Target, the UPF0235 protein A2Y54_04440 from Chloroflexota: MVRKFTLHDGKRGSALTLRVTSRASRNAIVGVLNDGTIKVHLKAPPVNDKANQALIGLLAEVLQVAKSRIDIIAGATGRDKLVSVLDMDTSVAHKRIVAHIEEID

Starting antibody Fv: VH: QVQLQESGPGLVKPSETLSLTCTVSGGSSSSSVFSPGWIRQPPGKGLEWIGSIYRKRITSYNPSLKSRVTISVDTSKNQFSLKMNSMTAADTAVYYCARAELHEDDLFGGGFVVSISYWGQGTLVTVSS VL: QSALTQPPSVSGAPGQRVAISCTGSSAHNFDESYAHWYQQLPRTAPKLLIYGNNQRPSGVPDRFSGSQSGTSASLVITGLQPEDEADYFCQSFIGGRLDFVFGTGTKVTVL

Here is the predicted structure of the unmutated complex.
């Protein structure tokens, strides 16, 4: 079951805290950690812009927004990342992520 | 060295809105400076985080204060501000502006930690009739 | 709301060792986050003392050290000196929630 998580409201959008596992078999949002961090698997290695581009693409697809509305605002080179989603309500983003995870399961 | 200085009224009447400004000065040599925020401390008591703003647009607020608080940034003046509505005597405290610093290292399992590395001197705000 | 509990006070003689505990709840603890510690001298702002469990910022003496296990963290001061008399606060940052949570604070008295 998908654990509950909390998105952070912003002036023009919301934020997600993600934990990325690189070199996975596919790009997917796979679950939620106890602290609300969203688990993500990416095929790309973590050391270049490809992983971050894949992450943005995955989130854009799941959240149904243009890639230009997604920005990695912290942790760009690390496993844990803070990502902003411009002009997206936190309740909408939450519902779309939960629905995506439950659909895969 | 980054320096932070709070400014604003020291006395606020009940039900009024507190408005504080933090002026950031001094050159920063650290690219790890992350987010501005506000913390308060009632006299003789502990520290309470009020809220933070990330990349000038994403805010996170203490849930107990969220309905009354707005934090904003004015990049052109190197300032950020706090507005807190509906003040009561329970809101009497020293208010600190602060800036967090993000640290990434293999020591943190590939994640990051966020510490409150820079603090203003604090300004006492008293709520009284 | 505070989820991190510290003893209200600890004391020691100059040169001695004191330890300050910081204990979290099931919702806020150190299983998935790192402890940070602040020193607040009388009538001054807090100052970062320890971050990321056990990392000392530049200028902090090595007689200050931190550790954490499970739901608890600890700050240890060895070689206690009169200028160490202050309030000490632990703090966690909950990354999934972007929350800063402070401990209840501990007054260190040097006898």
């Amino acid at each position: 079951m998908v654990r509950k998580f909390t998105l952070h409201d912003g002036k023009r959008g919301s934020a997600l805290t993600l934990r990325v596992t690189s070199r996975a078999s596919r790009n997917a949002i796979v679950g939620v950690l106890n602290d609300g961090t969203i688990k993500v698997h990416l095929k790309a290695p973590p050391v270049n812009d490809k992983a971050n581009q894949a992450l943005i693409g995955l989130l854009a697809e799941v959240l149904q927004v243009a890639k230009s509305r997604i920005d990695i605002i912290a942790g760009a080179t690390g496993r844990d990342k803070l990502v902003s989603v411009l002009d997206m309500d936190t309740s909408v983003a939450h519902k779309r992520i939960v629905a995506h995870i439950e659909e895969i399961d | 060295q980054v320096q932070l200085q709070e400014s604003g009224p020291g006395l606020v009447k009940p039900s009024e809105t507190l408005s504080l400004t933090c002026t950031v000065s001094g050159g920063s040599s650290s690219s790890s400076v992350f987010s501005p925020g506000w913390i308060r401390q009632p006299p003789g008591k502990g520290l309470e985080w009020i809220g933070s703003i990330y990349r000038k647009r994403i805010t996170s607020y203490n849930p107990s204060l969220k309905s009354r608080v707005t934090i904003s940034v004015d990049t052109s003046k190197n300032q950020f501000s706090l507005k807190m509505n509906s003040m009561t005597a329970a809101d009497t405290a020293v208010y600190y502006c602060a800036r967090a610093e993000l640290h990434e290292d293999d020591l943190f399992g590939g994640g990051f930690v966020v510490s409150i590395s820079y603090w203003g001197q604090g300004t006492l705000v008293t709520v009284s009739s | 709301q505070s989820a991190l509990t510290q003893p209200p006070s600890v004391s020691g003689a100059p040169g001695q060792r004191v330890a300050i505990s910081c204990t979290g709840s099931s919702a806020h603890n150190f299983d998935e986050s790192y402890a940070h510690w602040y020193q607040q001298l009388p009538r001054t702002a807090p100052k970062l003392l320890i971050y990321g469990n056990n990392q000392r910022p530049s200028g902090v003496p090595d007689r200050f050290s931190g550790s954490q296990s499970g739901t608890s963290a600890s700050l240890v001061i060895t070689g206690l000196q009169p200028e160490d008399e202050a309030d000490y606060f632990c703090q966690s940052f909950i990354g999934g929630r972007l929350d800063f949570v402070f401990g209840t604070g501990t007054k260190v008295t040097v006898l």

The site spans target strands carrying Thr17, Arg19, Thr37, Ile73, Asp80 and Leu82, and loops around His8, Asp35 and Arg79. Antibody residues are prefixed H: (heavy) or L: (light) and numbered sequentially along each chain; target residues have no prefix. Initially, CDR-H2 lies against Ile73 and Ser84, CDR-H3 against Arg79 to Lys81, and CDR-L3 against Thr17 and Leu82. All structures and outcomes are computational predictions, untested by experiment.

## Trial 1: H:Gly111Ala

H:Gly111, in CDR-H3, only grazes Arg79 and Asp80. With alanine, predicted binding is much stronger, and this design becomes the running best. The alanine is equally peripheral, but neighbouring H:Phe112 gains packing against Thr17 and Ala74 and a backbone hydrogen bond to Asp80, while H:Ile58 leaves Gly13 and Ser14. Alanine may restrain the glycine-rich loop in a shape that seats the phenylalanine.

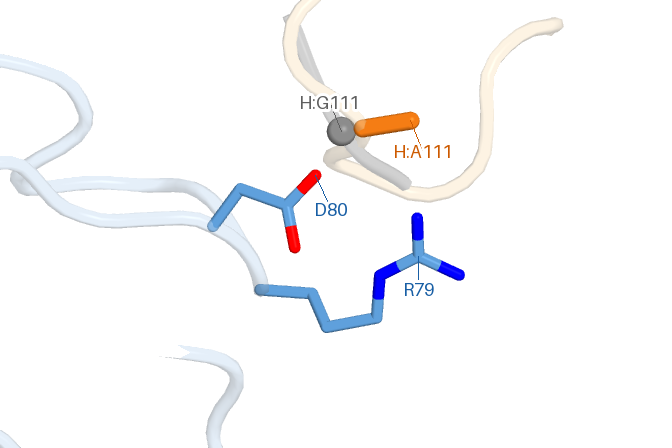
H:Gly111Ala beside Arg79 and Asp80, with the old side chain in gray, the new in orange and target residues in blue. Dashes in these pictures mark polar contacts in a single prediction; the text goes by what most predictions agree on, which may be fewer bonds.

## Trial 2: H:Val33Asp and L:Gly95Phe

H:Val33, in CDR-H1, has no persistent target contact; L:Gly95, in CDR-L3, hydrogen-bonds to Thr17 through its backbone. The modelled interaction gets stronger, and both mutations are carried forward. H:Asp33 also lacks stable contacts, whereas L:Phe95 packs against Thr17, Leu18, Thr37, Asp80 and Lys81. L:Gly96 now bonds to Thr17 and L:Leu98 packs on it, while H:Phe112 leaves Thr17 and Lys81. The ring plausibly fills space that glycine leaves empty, although this trial cannot separate the mutations.

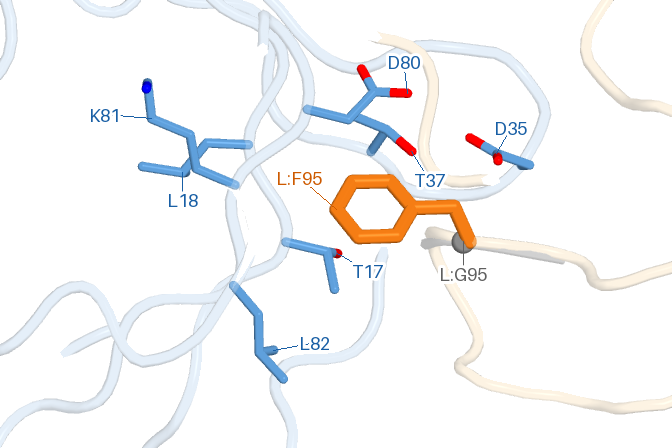
L:Gly95Phe with Thr17, Leu18, Thr37, Asp80 and Lys81.

## Trial 3: H:Arg57Trp and L:Phe95Tyr

H:Arg57, in CDR-H2, forms a salt bridge with Asp71, packs on Ile73, and hydrogen-bonds to Ser84 and, backbone to backbone, Lys11. L:Phe95 sits between Thr17 and Asp80. Predicted binding is weaker, so the running best stands. Tryptophan packs instead on Gly10, Arg12, Gly13, Ser84 and Leu86. Tyrosine makes only a backbone bond to Thr17, displacing that of L:Gly96. Its hydroxyl may not fit the phenylalanine's niche, but either mutation could be responsible.

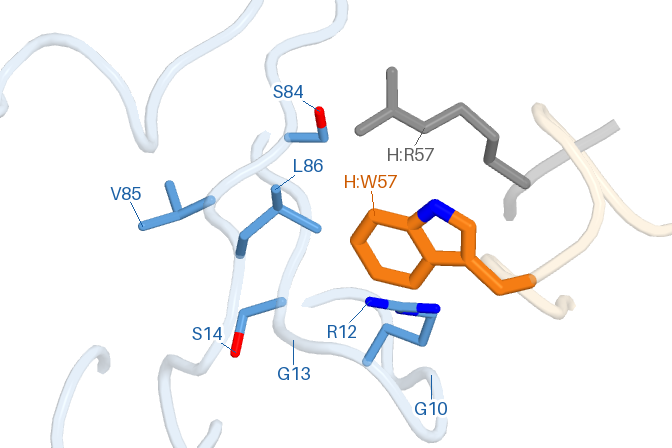
H:Arg57Trp with Gly10, Arg12, Gly13, Ser84 and Leu86.

## Trial 4: L:Phe95Met and L:Leu98His

L:Phe95 covers the patch around Thr17 and Thr37, and L:Leu98 packs against His8, Thr17 and Leu82. Together the mutations make the modelled interaction much weaker, and neither is kept. The pose shifts: methionine still reaches Thr17, Thr37 and Asp80, histidine merely brushes Thr17 and Leu82, and L:Gly96 loses its bonds to His8 and Thr17. Reduced nonpolar packing at either position may unseat CDR-L3.

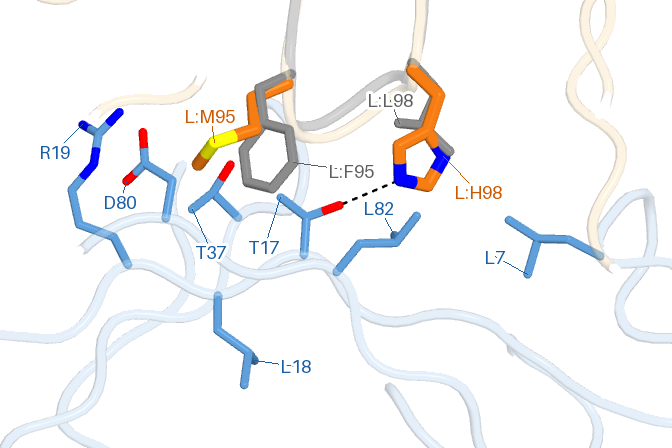
L:Phe95Met and L:Leu98His with Thr17, Thr37, Asp80 and Leu82.

## Trial 5: H:Glu104Ser and L:His28Asn

H:Glu104, in CDR-H3, skims Thr77, and L:His28, in CDR-L1, has no lasting contact. Predicted binding is essentially unchanged, and the running best stays. Neither replacement engages the target, although L:Ser26 gains a backbone hydrogen bond to Asn34. Both positions appear peripheral.

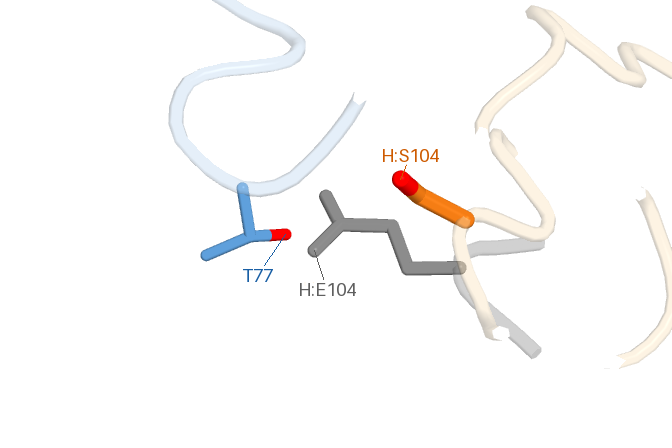
H:Glu104Ser near Thr77.

## Trial 6: H:Gly109Ala

H:Gly109, in CDR-H3, makes marginal contact with Arg79. Alanine leaves the modelled interaction about the same and is not adopted. Its contact is equally marginal, and the benefit seen at H:111 evidently does not extend to every glycine in this loop.

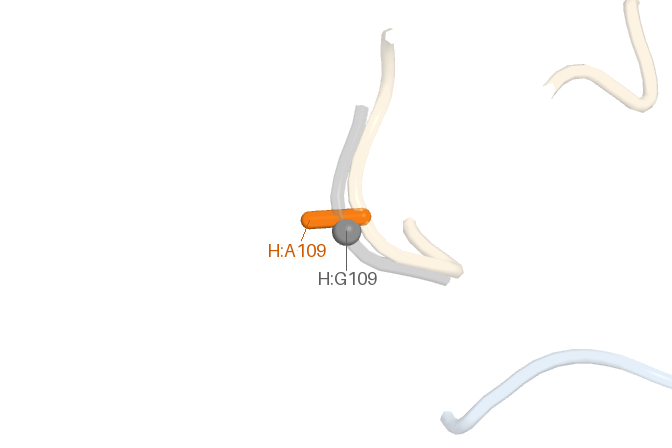
H:Gly109Ala, with no target residue near enough to be drawn.

## Trial 7: H:Glu104Ser

H:Glu104, at the edge of Thr77, is now mutated alone. Predicted binding holds level, and the running best is retained. Serine makes no regular contact, suggesting that the glutamate's charge and reach contribute little.

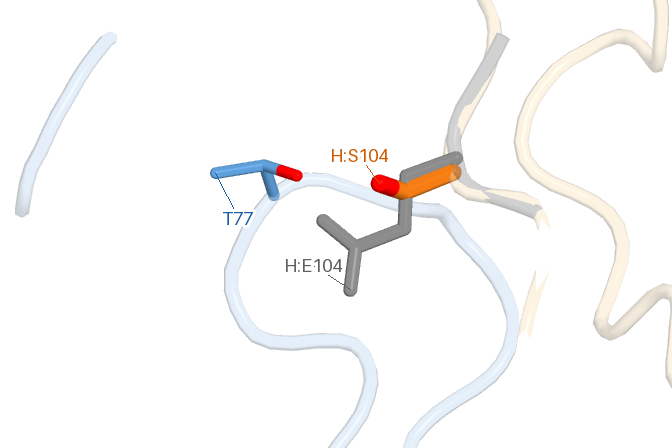
The single mutation H:Glu104Ser beside Thr77.

## Trial 8: H:Phe112Leu

H:Phe112 packs on Ala74 and Asp80 and bonds to Asp80 through its backbone. The modelled interaction is comparable with leucine, which is not carried forward. The packing survives, though the hydrogen bond does not, so an aliphatic side chain seems to serve as well as a ring here.

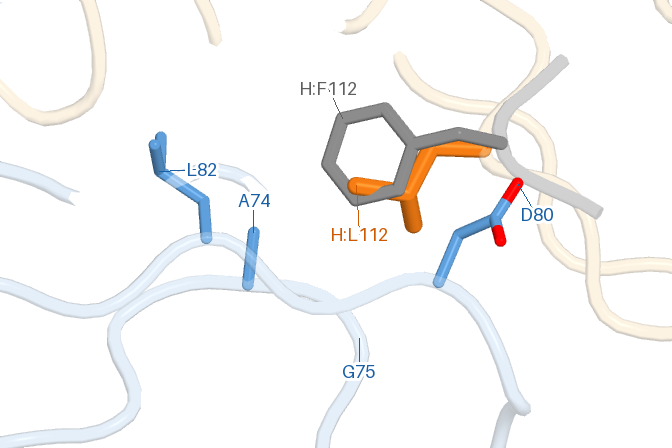
H:Phe112Leu with Ala74, Gly75, Asp80 and Leu82.

## Trial 9: H:Arg57Ala

H:Arg57 contacts Lys11, Asp71, Ile73 and Ser84. Truncating it makes no clear difference to predicted binding, and the running best keeps arginine. Only the backbone bond to Lys11 remains. The salt bridge and other side-chain contacts appear dispensable, perhaps because they barely repay the cost of desolvating and ordering an arginine.

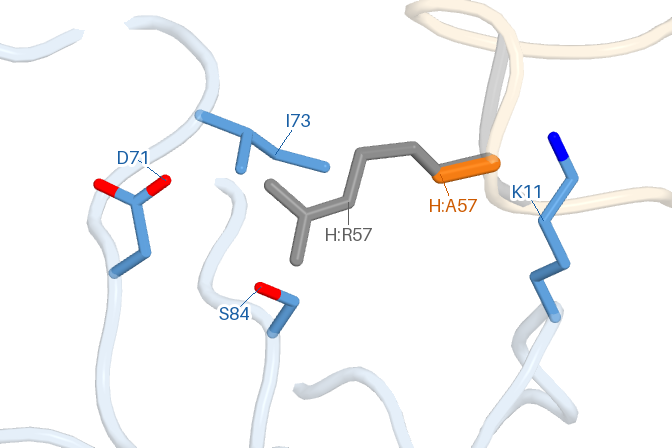
H:Arg57Ala with Lys11, Asp71, Ile73 and Ser84.

## Trial 10: H:Arg57Ile and H:Gly110His

H:Arg57 bridges to Asp71 and contacts Lys11, Ile73 and Ser84; H:Gly110 pairs its backbone with those of Arg79 and Asp80. The modelled interaction hardly changes, and neither mutation is retained. Isoleucine preserves only the Lys11 bond, while histidine exchanges the backbone pairing for packing on Gly78. The contacts do not explain why these losses cost so little.

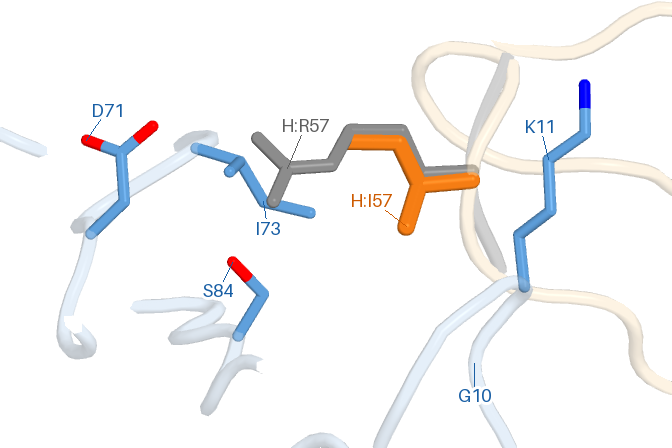
H:Arg57Ile with Gly10, Lys11, Asp71, Ile73 and Ser84.

## Trial 11: L:Gly96Thr

The backbone of L:Gly96 hydrogen-bonds to His8, Thr17, Asp35 and Thr37. Threonine gives weaker predicted binding and is discarded. It retains the His8 bond, bonds to the Asp35 backbone and packs on Asp35 and Gly36, but the Thr17 and Thr37 bonds disappear, as does L:Ile94 packing on Asp35. A branched side chain probably prevents the close backbone approach that glycine allows.

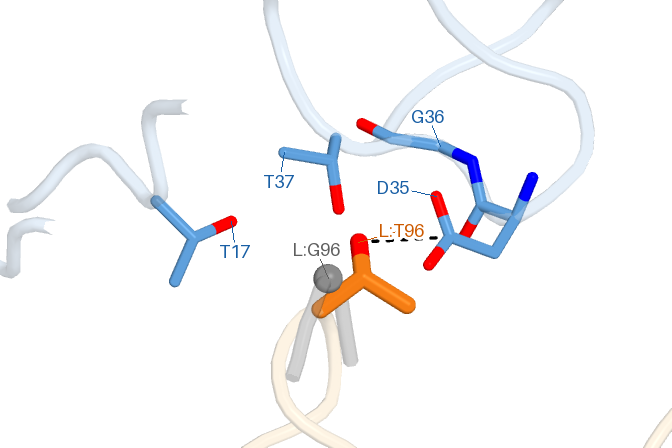
L:Gly96Thr with Thr17, Asp35, Gly36 and Thr37.

## Trial 12: L:Leu98Asn

L:Leu98 rests against His8, Thr17 and Leu82. The modelled interaction gets much weaker with asparagine, so leucine stays. Asparagine abandons that patch and only grazes Arg3, while H:Tyr54 gains packing on Leu82. A polar amide is probably a poor cover for this partly hydrophobic surface, consistent with the histidine variant in trial 4.

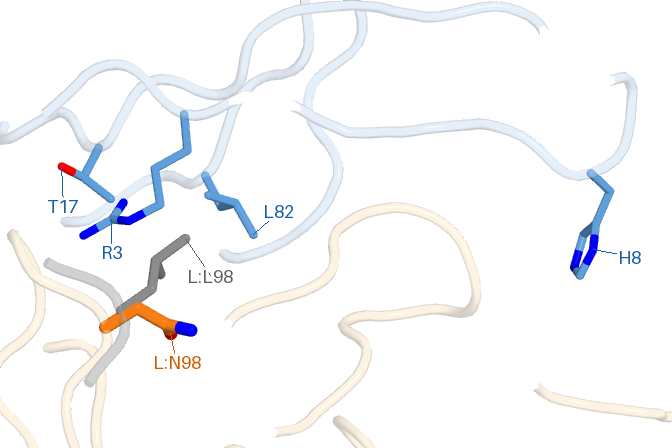
L:Leu98Asn with Arg3, His8, Thr17 and Leu82.

## Trial 13: L:Phe95Gly

L:Phe95, which packs on Thr17, Leu18, Thr37, Asp80 and Lys81, reverts to glycine while H:Asp33 remains. Predicted binding is weaker, and the running best stands. Glycine makes backbone bonds to Thr17 and Asp35, but L:Gly96 loses its bonds to His8 and Thr17, and L:Leu98 leaves Thr17. This isolates a contribution from the phenylalanine, which probably both fills space and positions its neighbours.

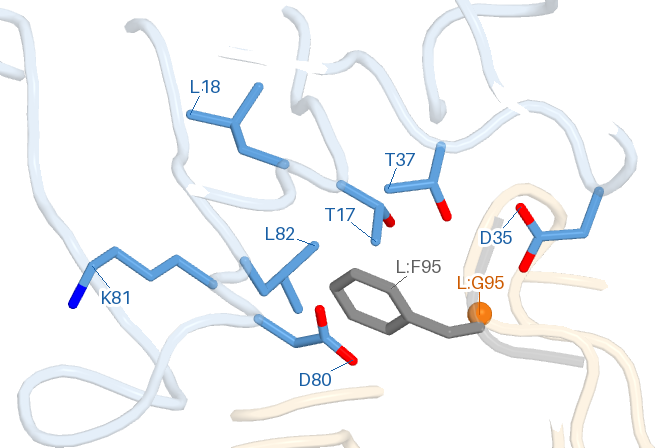
L:Phe95Gly with Thr17, Leu18, Thr37, Asp80 and Lys81.

## Trial 14: L:His28Leu

L:His28 makes no sustained contact with the target. With leucine the modelled interaction is much the same, and the mutation is dropped. Leucine finds no partner either, so the added hydrophobicity apparently goes unused.

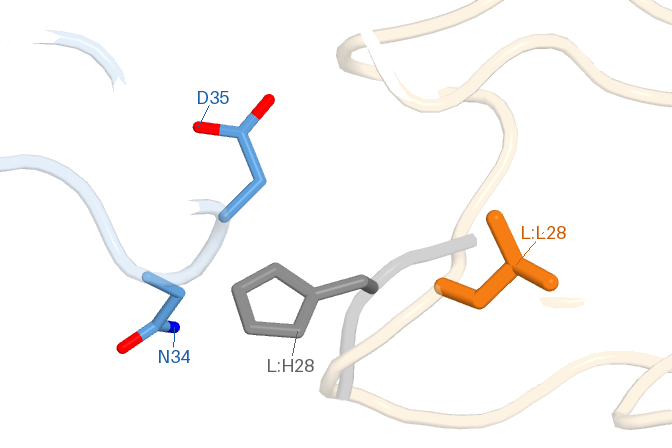
L:His28Leu near Asn34 and Asp35.

## Trial 15: L:Glu32Asp

L:Glu32, in CDR-L1, forms a salt bridge with Arg19 in the running best. Predicted binding stays level, and glutamate is kept. Aspartate preserves the bridge, suggesting that either length of acidic side chain can reach.

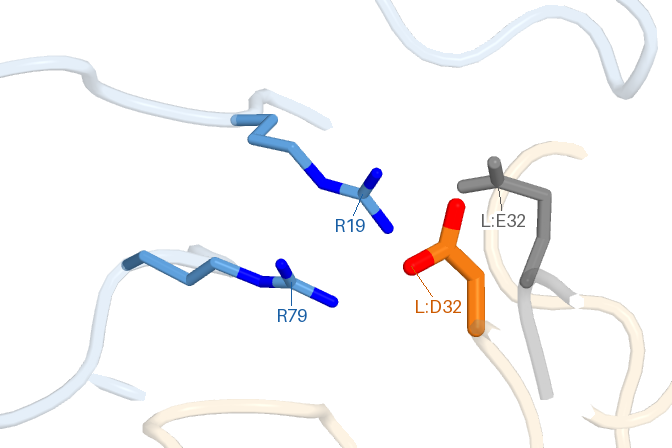
L:Glu32Asp with Arg19 and Arg79.

## Trial 16: L:Glu32Met

L:Glu32, the partner of Arg19, is replaced by an uncharged residue. No appreciable change in the modelled interaction follows, and the running best remains. Methionine has no stable target contact, so the salt bridge seems to add little, possibly because water competes for both charges.

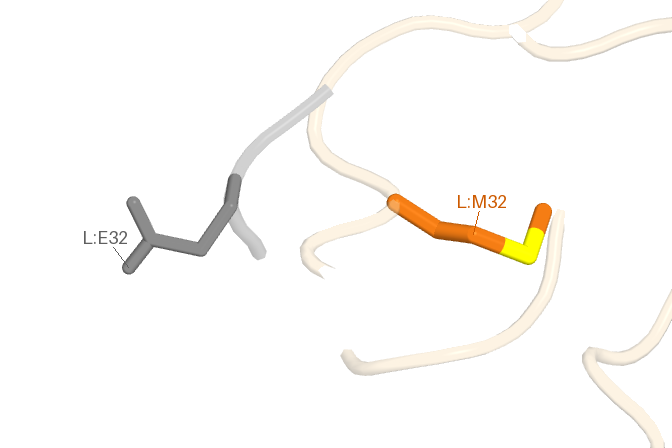
L:Glu32Met, with the old binder superposed on the new pose and no target residue near enough to be drawn.

## Final design

The overall best is the design from trial 2, carrying H:Val33Asp, H:Gly111Ala and L:Gly95Phe. Its predicted binding is much stronger than that of the starting antibody, and its interface is modelled with confidence.

Final sequence: VH: QVQLQESGPGLVKPSETLSLTCTVSGGSSSSSDFSPGWIRQPPGKGLEWIGSIYRKRITSYNPSLKSRVTISVDTSKNQFSLKMNSMTAADTAVYYCARAELHEDDLFGGAFVVSISYWGQGTLVTVSS VL: QSALTQPPSVSGAPGQRVAISCTGSSAHNFDESYAHWYQQLPRTAPKLLIYGNNQRPSGVPDRFSGSQSGTSASLVITGLQPEDEADYFCQSFIFGRLDFVFGTGTKVTVL

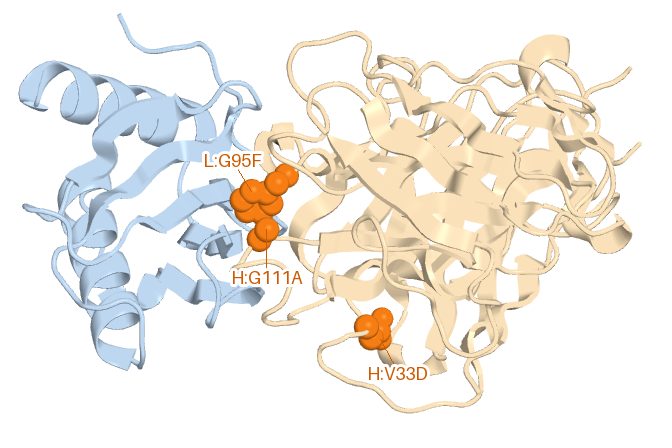
The final complex, with the target in pale blue, the binder in pale orange and side chains that differ from the start as orange spheres.

## What the target asks of a binder

The predictions favor an interface anchored by CDR-L3 around Thr17. They call for phenylalanine at L:95 to pack among Thr17, Leu18, Thr37, Asp80 and Lys81, glycine at L:96 to allow close backbone hydrogen bonding, and a hydrophobic residue such as leucine at L:98 against His8, Thr17 and Leu82. In CDR-H3 they favor alanine over glycine at H:111, beside a nonpolar phenylalanine or leucine at H:112 that covers Ala74 and Asp80.

The salt bridges from H:57 and L:32 can each be removed with little predicted cost, and H:104, H:109 and L:28 tolerate the substitutions tried. Any benefit from H:Asp33 remains unestablished.

The changes to avoid, according to the predictions, are removing the ring at L:95, adding a branched side chain at L:96 and making L:98 polar. Tyrosine or methionine at L:95 and tryptophan at H:57 also warrant caution, although each is tested only alongside another mutation.